# Mutating a nanobody against a LytTR family protein

The target is a LytTR family DNA-binding domain-containing protein from Bacillota.

Target sequence: MSRFYTANKRLYCETTTGTCLVHSHLHTLMDQLPPHQFLRISSSEIVRIACVKNFTLTKWGSFQVNLTTGTTTYASRRYTQQIRKAAQL

Starting nanobody, numbered sequentially along the chain: EVQLVESGGGVVQPGGSLRLSCAASGFTFRNYALYWYRQAAGIERELIASISTRGSTYYVDSVKGRFTISRDNSENTMYLQMNSLRAEDTGLYYCAAFNASISLSEPGANVLYWGQGTLVTVSS

Every structure here is computed, and every binding outcome is inferred from those structures rather than measured.

## E to Q at position 106

The binder's E106, in the CDR3 loop, only grazes target L57. Glutamine in its place: keep or toss?

Keep; predicted binding improves, and this variant becomes the running best. Q106 still only grazes L57, and binder Y37 loses its contact with target I49. Removing a negative charge may help, but the contacts do not explain the gain.

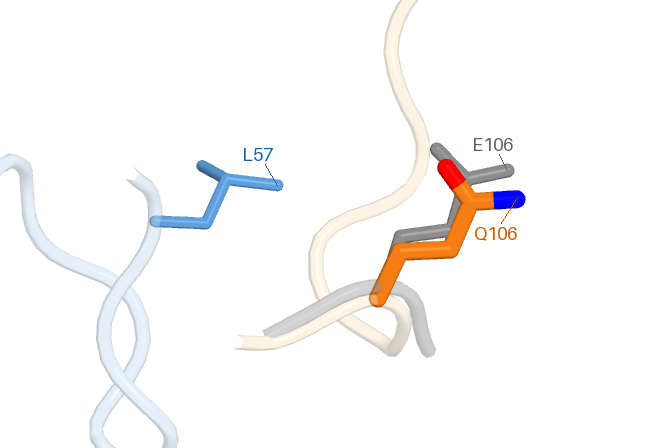
E to Q at position 106 beside target L57, with the old side chain gray, the new one orange and the target blue. Only one of the repeated predictions is pictured each time, with dashes for its possible hydrogen bonds; the discussion ignores those that don't recur across predictions.

## I to L at position 102, L to Y at position 104

In CDR3, I102 rests on target L57 and hydrogen-bonds through its backbone to R84, while L104 touches target L57, G61 and R84. With leucine and tyrosine there, is binding tightened or loosened?

Loosened greatly, by the look of the model. L102 meets target F63, T80 and R84, and Y104 trades R84 for R77. New hydrogen bonds form elsewhere, but CDR2 loses those to target A87 and L89, suggesting that the pair shifts how the binder sits.

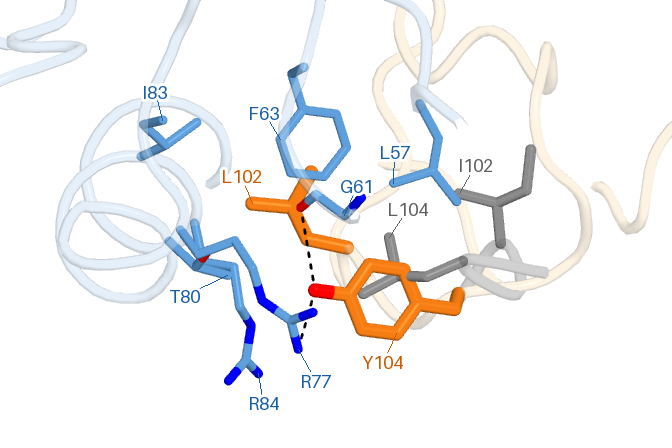
I to L at position 102 and L to Y at position 104, among target L57, G61, F63, R77 and R84.

## V to F at position 111

V111 in CDR3 shares a backbone hydrogen bond with target F55 and lies against F55 and F63. Does phenylalanine here favor or disfavor binding?

It strongly disfavors predicted binding. F111 keeps those contacts and adds target L57, but binder T53 and S56 lose their hydrogen bonds to target A87 and L89. In this version of the loop, fitting the ring may come at CDR2's expense.

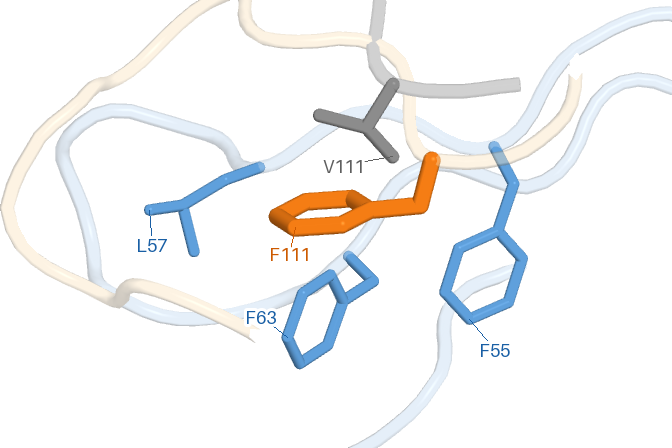
V to F at position 111, with target F55, L57 and F63.

## T to Y at position 53, N to D at position 110

T53 in CDR2 bonds backbone to backbone with target A87, and N110 in CDR3 leans on target N54. Do tyrosine and aspartate raise binding?

They don't; they lower it sharply in the prediction, which finds no reliable placement for the binder. The added bulk or the new negative charge could be responsible.

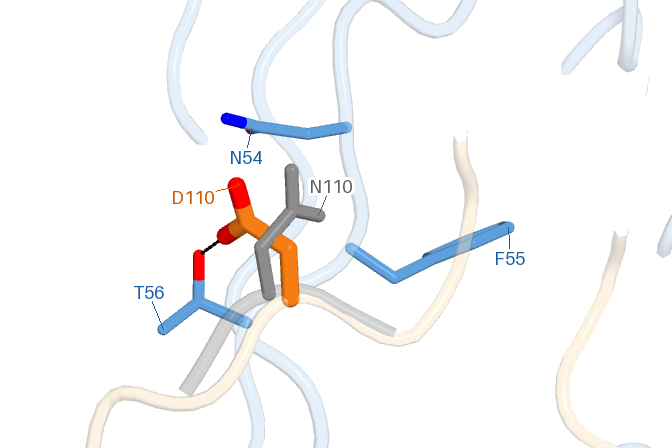
N to D at position 110, with target N54, F55 and T56.

## L to R at position 104, P to V at position 107, A to K at position 109

Within CDR3, L104 touches target L57, G61 and R84, P107 touches target K59, and A109 pairs its backbone with that of target L57. Arginine, valine and lysine together: keep or toss?

Keep; computed binding improves, and all three join Q106 in the running best. R104 has no lasting target contact, V107 spreads across target L57, T58 and K59, and K109 retains the backbone bond. Binder I102 also gains packing against target F63 and R84. The loop may be settling more snugly, though no single mutation can take the credit.

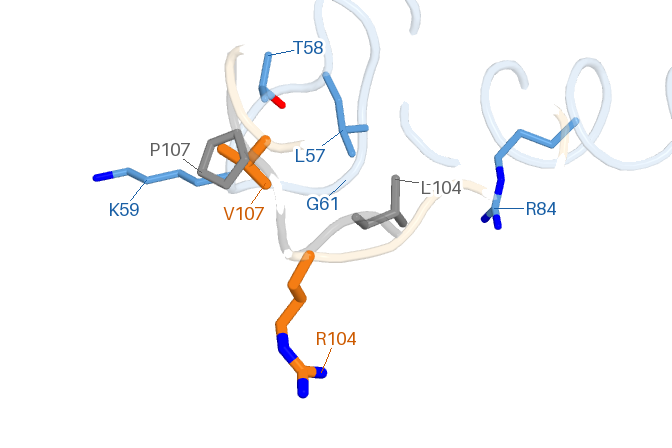
P to V at position 107 and L to R at position 104, with target L57, T58, K59, G61 and R84.

## S to F at position 103, N to P at position 110

CDR3's S103 just brushes target L57, while N110 sits against target N54. Do phenylalanine and proline tighten or loosen binding?

They are predicted to loosen it severely, leaving the binder's position uncertain. Proline restricts the backbone and might distort the stretch that pairs with the target's strand, but the large ring at 103 is also a suspect.

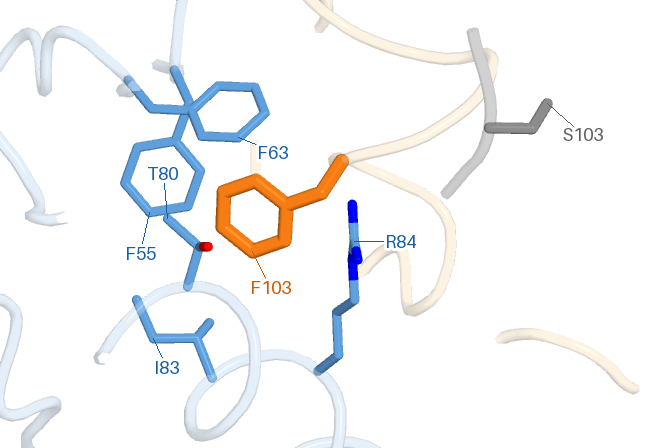
S to F at position 103, with the old binder laid onto the new pose near target F55, F63, T80, I83 and R84.

## V to W at position 107, G to Y at position 108

V107 in CDR3 covers target L57, T58 and K59, and its neighbor G108 makes a backbone hydrogen bond with L57. Are two aromatic residues here favorable or unfavorable for binding?

Very unfavorable, according to the model, and no trustworthy arrangement emerges. Glycine allows backbone angles that other residues resist, so the loop may need it, or may lack room for two rings.

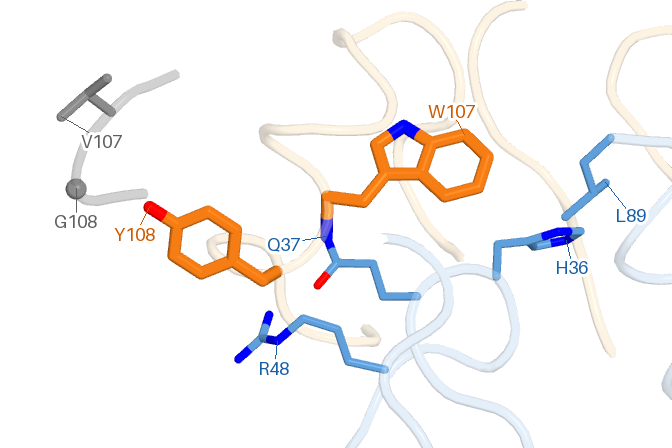
V to W at position 107 and G to Y at position 108, with the old binder overlaid on the new pose near target H36, Q37, R48 and L89.

## T to M at position 53, F to M at position 98, A to T at position 100

Binder T53 bonds to the backbone of target A87. In CDR3, F98 nestles among target F55, F63, I83, R84 and A87, while A100 touches target A87 and Q88 and hydrogen-bonds to the latter. Do these three mutations raise binding?

They don't; expected binding falls steeply. M53 has no steady partner, M98 reaches only target F55 and A87, and T100 only A87. Losing the ring's broad hydrophobic contact is a plausible cause, although this variant does not isolate it.

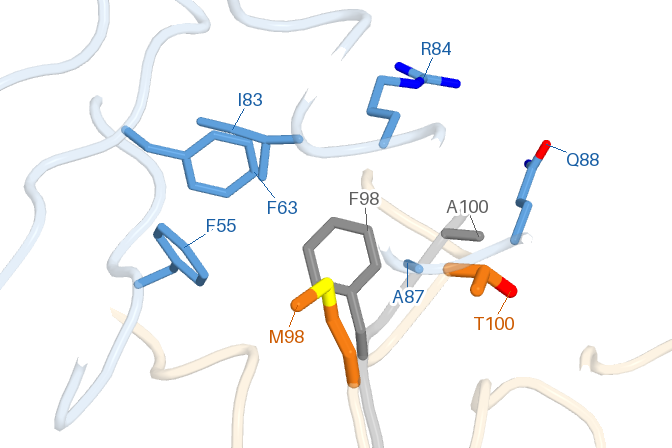
F to M at position 98 and A to T at position 100, with target F55, F63, I83, R84, A87 and Q88.

## V to Y at position 107

Binder V107 lies along target L57, T58 and K59, where a strand runs into a loop. Tyrosine instead: keep or toss?

Toss; predicted binding worsens. Y107 touches the same three residues, while framework E44 loses its salt bridge to target R48 and its hydrogen bond to M1, and binder W114 leaves target A50. The larger side chain may tilt the framework away.

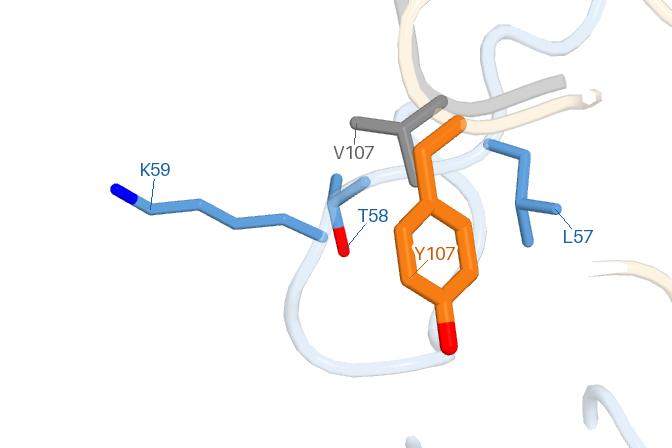
V to Y at position 107, with target L57, T58 and K59.

## F to V at position 98

Binder F98 spans the target's strand residues F55 and F63 and helix residues I83, R84 and A87. With valine as the only change, is binding tightened or loosened?

Much loosened, judging by the prediction. V98 holds no steady contact, and although binder S52 picks up target L89, T53 and R54 let go of target A87 and Q88. Valine is hydrophobic but probably too short to fill this space.

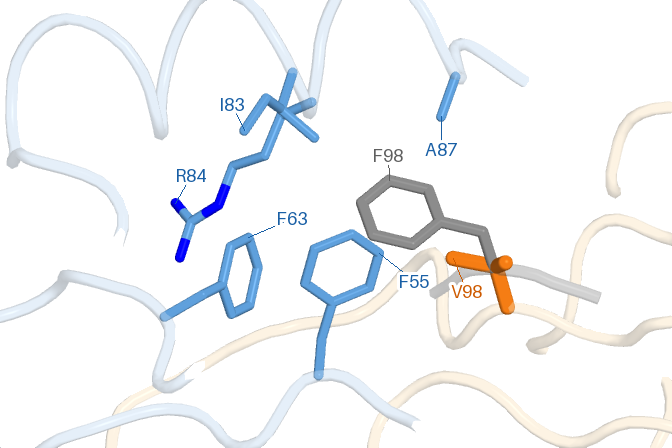
F to V at position 98, with target F55, F63, I83, R84 and A87.

## T to I at position 53, F to Y at position 98

Binder T53 holds the backbone of target A87, and F98 occupies the largely nonpolar patch around target F55, F63 and I83. Do isoleucine and tyrosine favor or disfavor binding?

They heavily disfavor it in the model, which cannot place the binder with confidence. Burying tyrosine's hydroxyl without a partner could be costly, but isoleucine may contribute too.

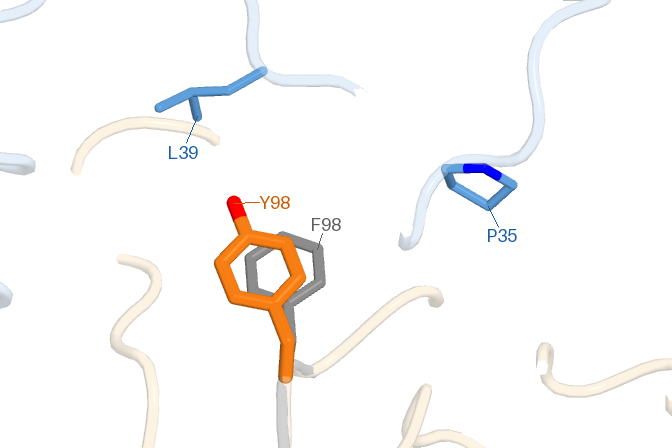
F to Y at position 98, with the old binder laid onto the new pose near target P35 and L39.

## Y to R at position 35

Y35 in CDR1 makes only glancing contact with target A87. Does arginine raise binding?

It doesn't; predicted binding is about flat, and the running best stays as it is. R35 hydrogen-bonds to the backbone of target H36, and binder L47 gains packing against target Q37. However, binder A33, T53 and R54 lose contacts with target A87 and Q88, so gains and losses may cancel.

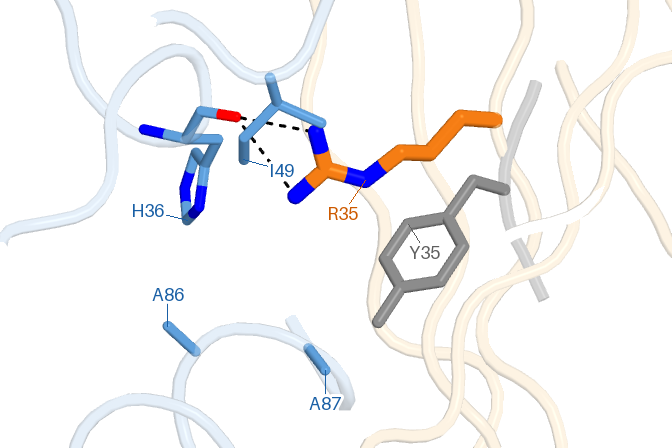
Y to R at position 35, with target H36, I49, A86 and A87.

## V to K at position 111

Binder V111 sits against the rings of target F55 and F63 and bonds to F55's backbone. Lysine here: keep or toss?

Toss; modelled binding is far worse, with no dependable docking. The likely reason is that a charged side chain pays heavily for leaving water to enter these nonpolar surroundings.

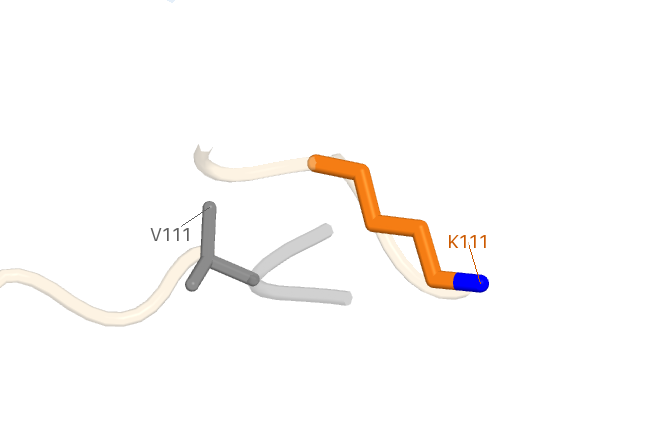
V to K at position 111, with the old binder overlaid on the new pose.

## T to M at position 53, A to R at position 100

Binder T53 and A100 both meet the target's helix, T53 at A87 and A100 at A87 and Q88. With methionine and arginine, is binding tighter or looser?

Far looser, the prediction suggests. R100 touches target Q88 and hydrogen-bonds to the backbone of R84, but M53 finds no stable contact. Binder R54 and L112 also lose target Q88 and N54, respectively. One or both long side chains may crowd the approach to the helix.

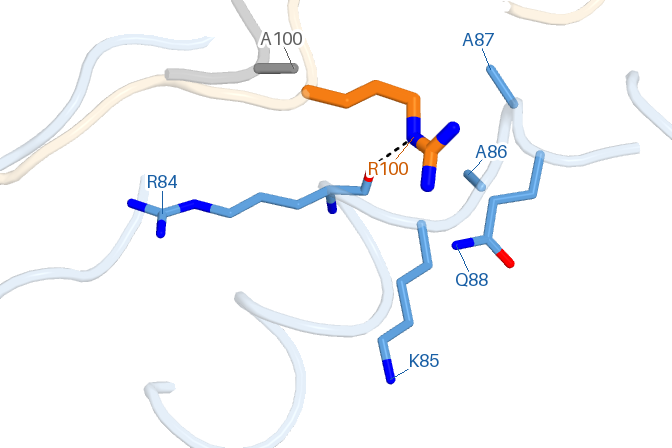
A to R at position 100, with target R84 through Q88.

## Y to N at position 58, G to T at position 108

Y58 in CDR2 rests against target H36, and G108 in CDR3 bonds to the backbone of target L57. Do asparagine and threonine work for or against binding?

Strongly against, as computed, and the binding geometry is unresolved. The pair removes an aromatic contact and puts a branched residue in place of flexible glycine, and either could matter.

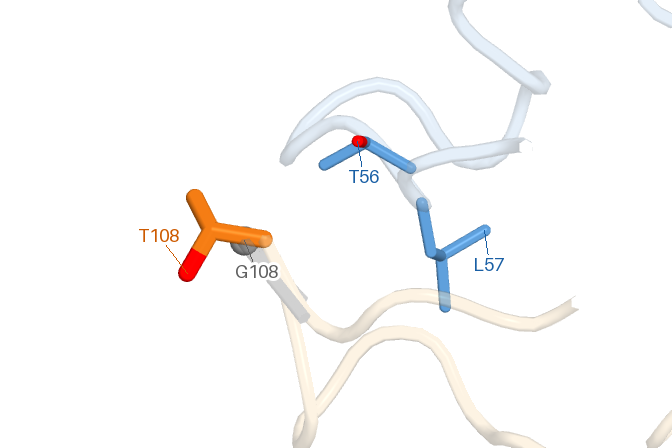
G to T at position 108, with target T56 and L57.

## S to R at position 52, L to I at position 112

S52 in CDR2 touches target Q88, and L112 in CDR3 lies across target V52, N54 and F55. Do arginine and isoleucine raise binding?

They don't; predicted binding drops a long way. R52 reaches target A87 and L89, and binder T53 gains a hydrogen bond to target Q88. Yet I112 keeps only F55, and binder I102 loses its packing against target R84. Isoleucine's earlier branching may suit this strand poorly, though arginine could share the blame.

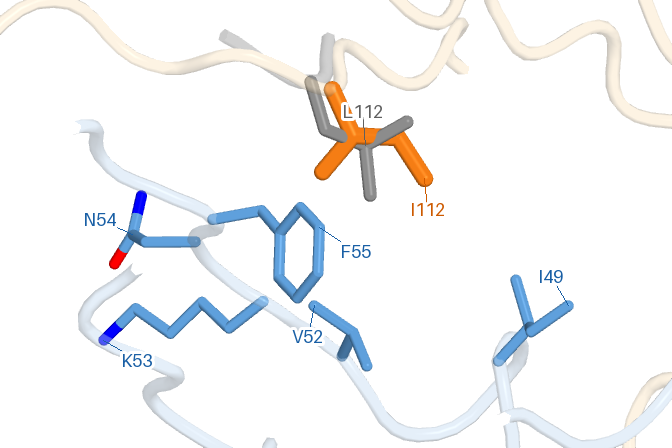
L to I at position 112, with target I49, V52, K53, N54 and F55.

## S to T at position 103, V to F at position 111

Binder S103 skims target L57, while V111 touches target F55 and F63 and bonds to F55's backbone. Threonine and phenylalanine together: keep or toss?

Keep; predicted binding improves, and both enter the running best. T103 still only skims L57. F111 retains the backbone bond and packs against target L57 and F63, while binder V107 gives up L57. Framework R45 gains a hydrogen bond to the backbone of target A50.

The same phenylalanine fares badly in the earlier variant, which lacks T103 and the mutations at 104, 107 and 109. Its effect therefore seems to depend on the surrounding loop, though which neighbor matters is unresolved.

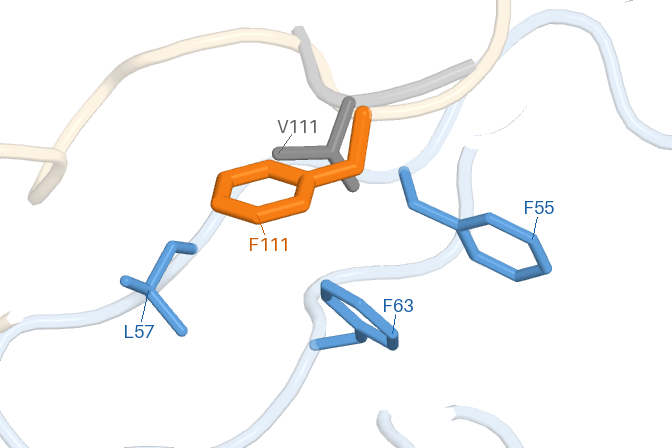
V to F at position 111, with target F55, L57 and F63.

## K to R at position 109

K109 in CDR3 meets target L57 through a backbone hydrogen bond. With arginine, is binding tightened or loosened?

Greatly loosened, by the look of the model. R109 keeps both the charge and the bond, yet binder L47 and T53 lose hydrogen bonds to target Q37 and A87, and R54 leaves target Q88. The local contacts do not explain these wider losses.

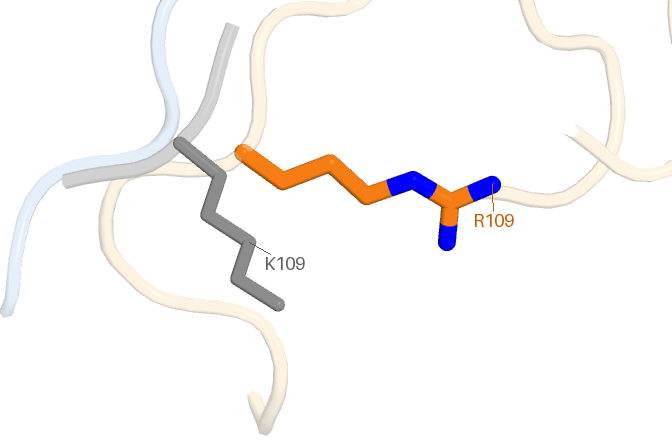
Close-up of K to R at position 109.

## R to H at position 54, Y to S at position 58

In CDR2, R54 leans on target Q88 and Y58 on target H36. Do histidine and serine favor or disfavor binding?

They disfavor predicted binding by a wide margin. Neither maintains a target contact, and although binder V107 regains target L57, hydrogen bonds to target A50, Q37 and A87 disappear. The shorter side chains probably cannot reach their former partners.

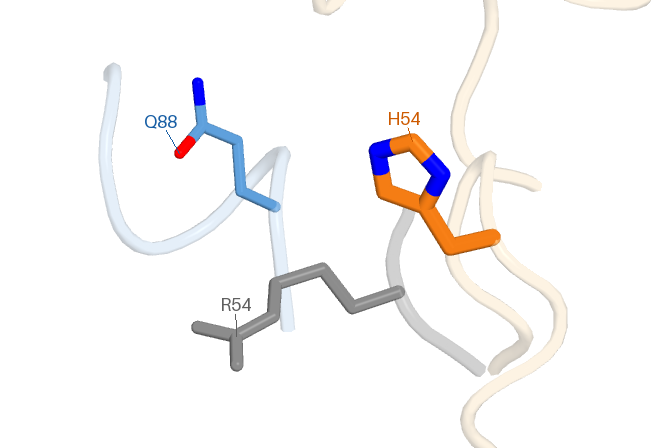
R to H at position 54, with target Q88.

## The resulting design and what the target wants

The overall best carries S to T at position 103, L to R at position 104, E to Q at position 106, P to V at position 107, A to K at position 109 and V to F at position 111. All lie in CDR3, and together they give far better predicted binding than the start.

Final sequence: EVQLVESGGGVVQPGGSLRLSCAASGFTFRNYALYWYRQAAGIERELIASISTRGSTYYVDSVKGRFTISRDNSENTMYLQMNSLRAEDTGLYYCAAFNASITRSQVGKNFLYWGQGTLVTVSS

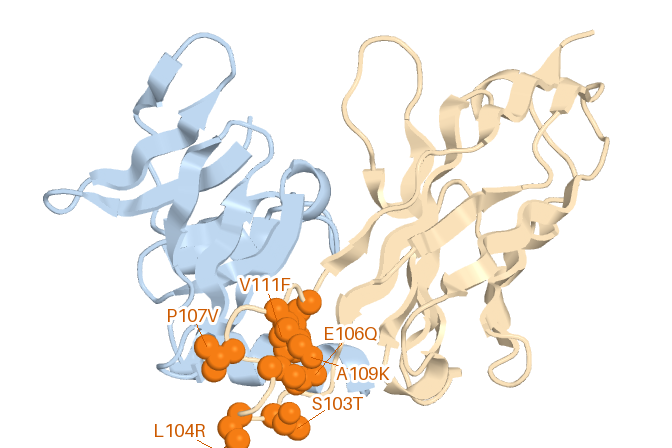
The whole final complex, with the target pale blue, the binder pale orange and side chains that differ from the start as orange spheres.

The predictions favor a CDR3 that pairs its backbone with target F55 and L57 through positions 108, 109 and 111, and covers the neighboring hydrophobic surface. That surface suits phenylalanine at 98, isoleucine at 102, leucine at 112 and a nonpolar residue at 111, whose best size appears to depend on the rest of the loop. Valine is preferred to tyrosine at 107, and lysine to arginine at 109. Binder G108 and N110 look worth keeping, although, like I102 and L112, they are only changed alongside other residues.

Around this core, the predictions favor retaining binder T53, R54 and Y58 against target A87, Q88 and H36, and the salt bridge from framework E44 to target R48. They disfavor a small side chain at 98, lysine at 111 and, in most cases, mutations that add a local contact while weakening CDR2's hold on the end of the target's helix.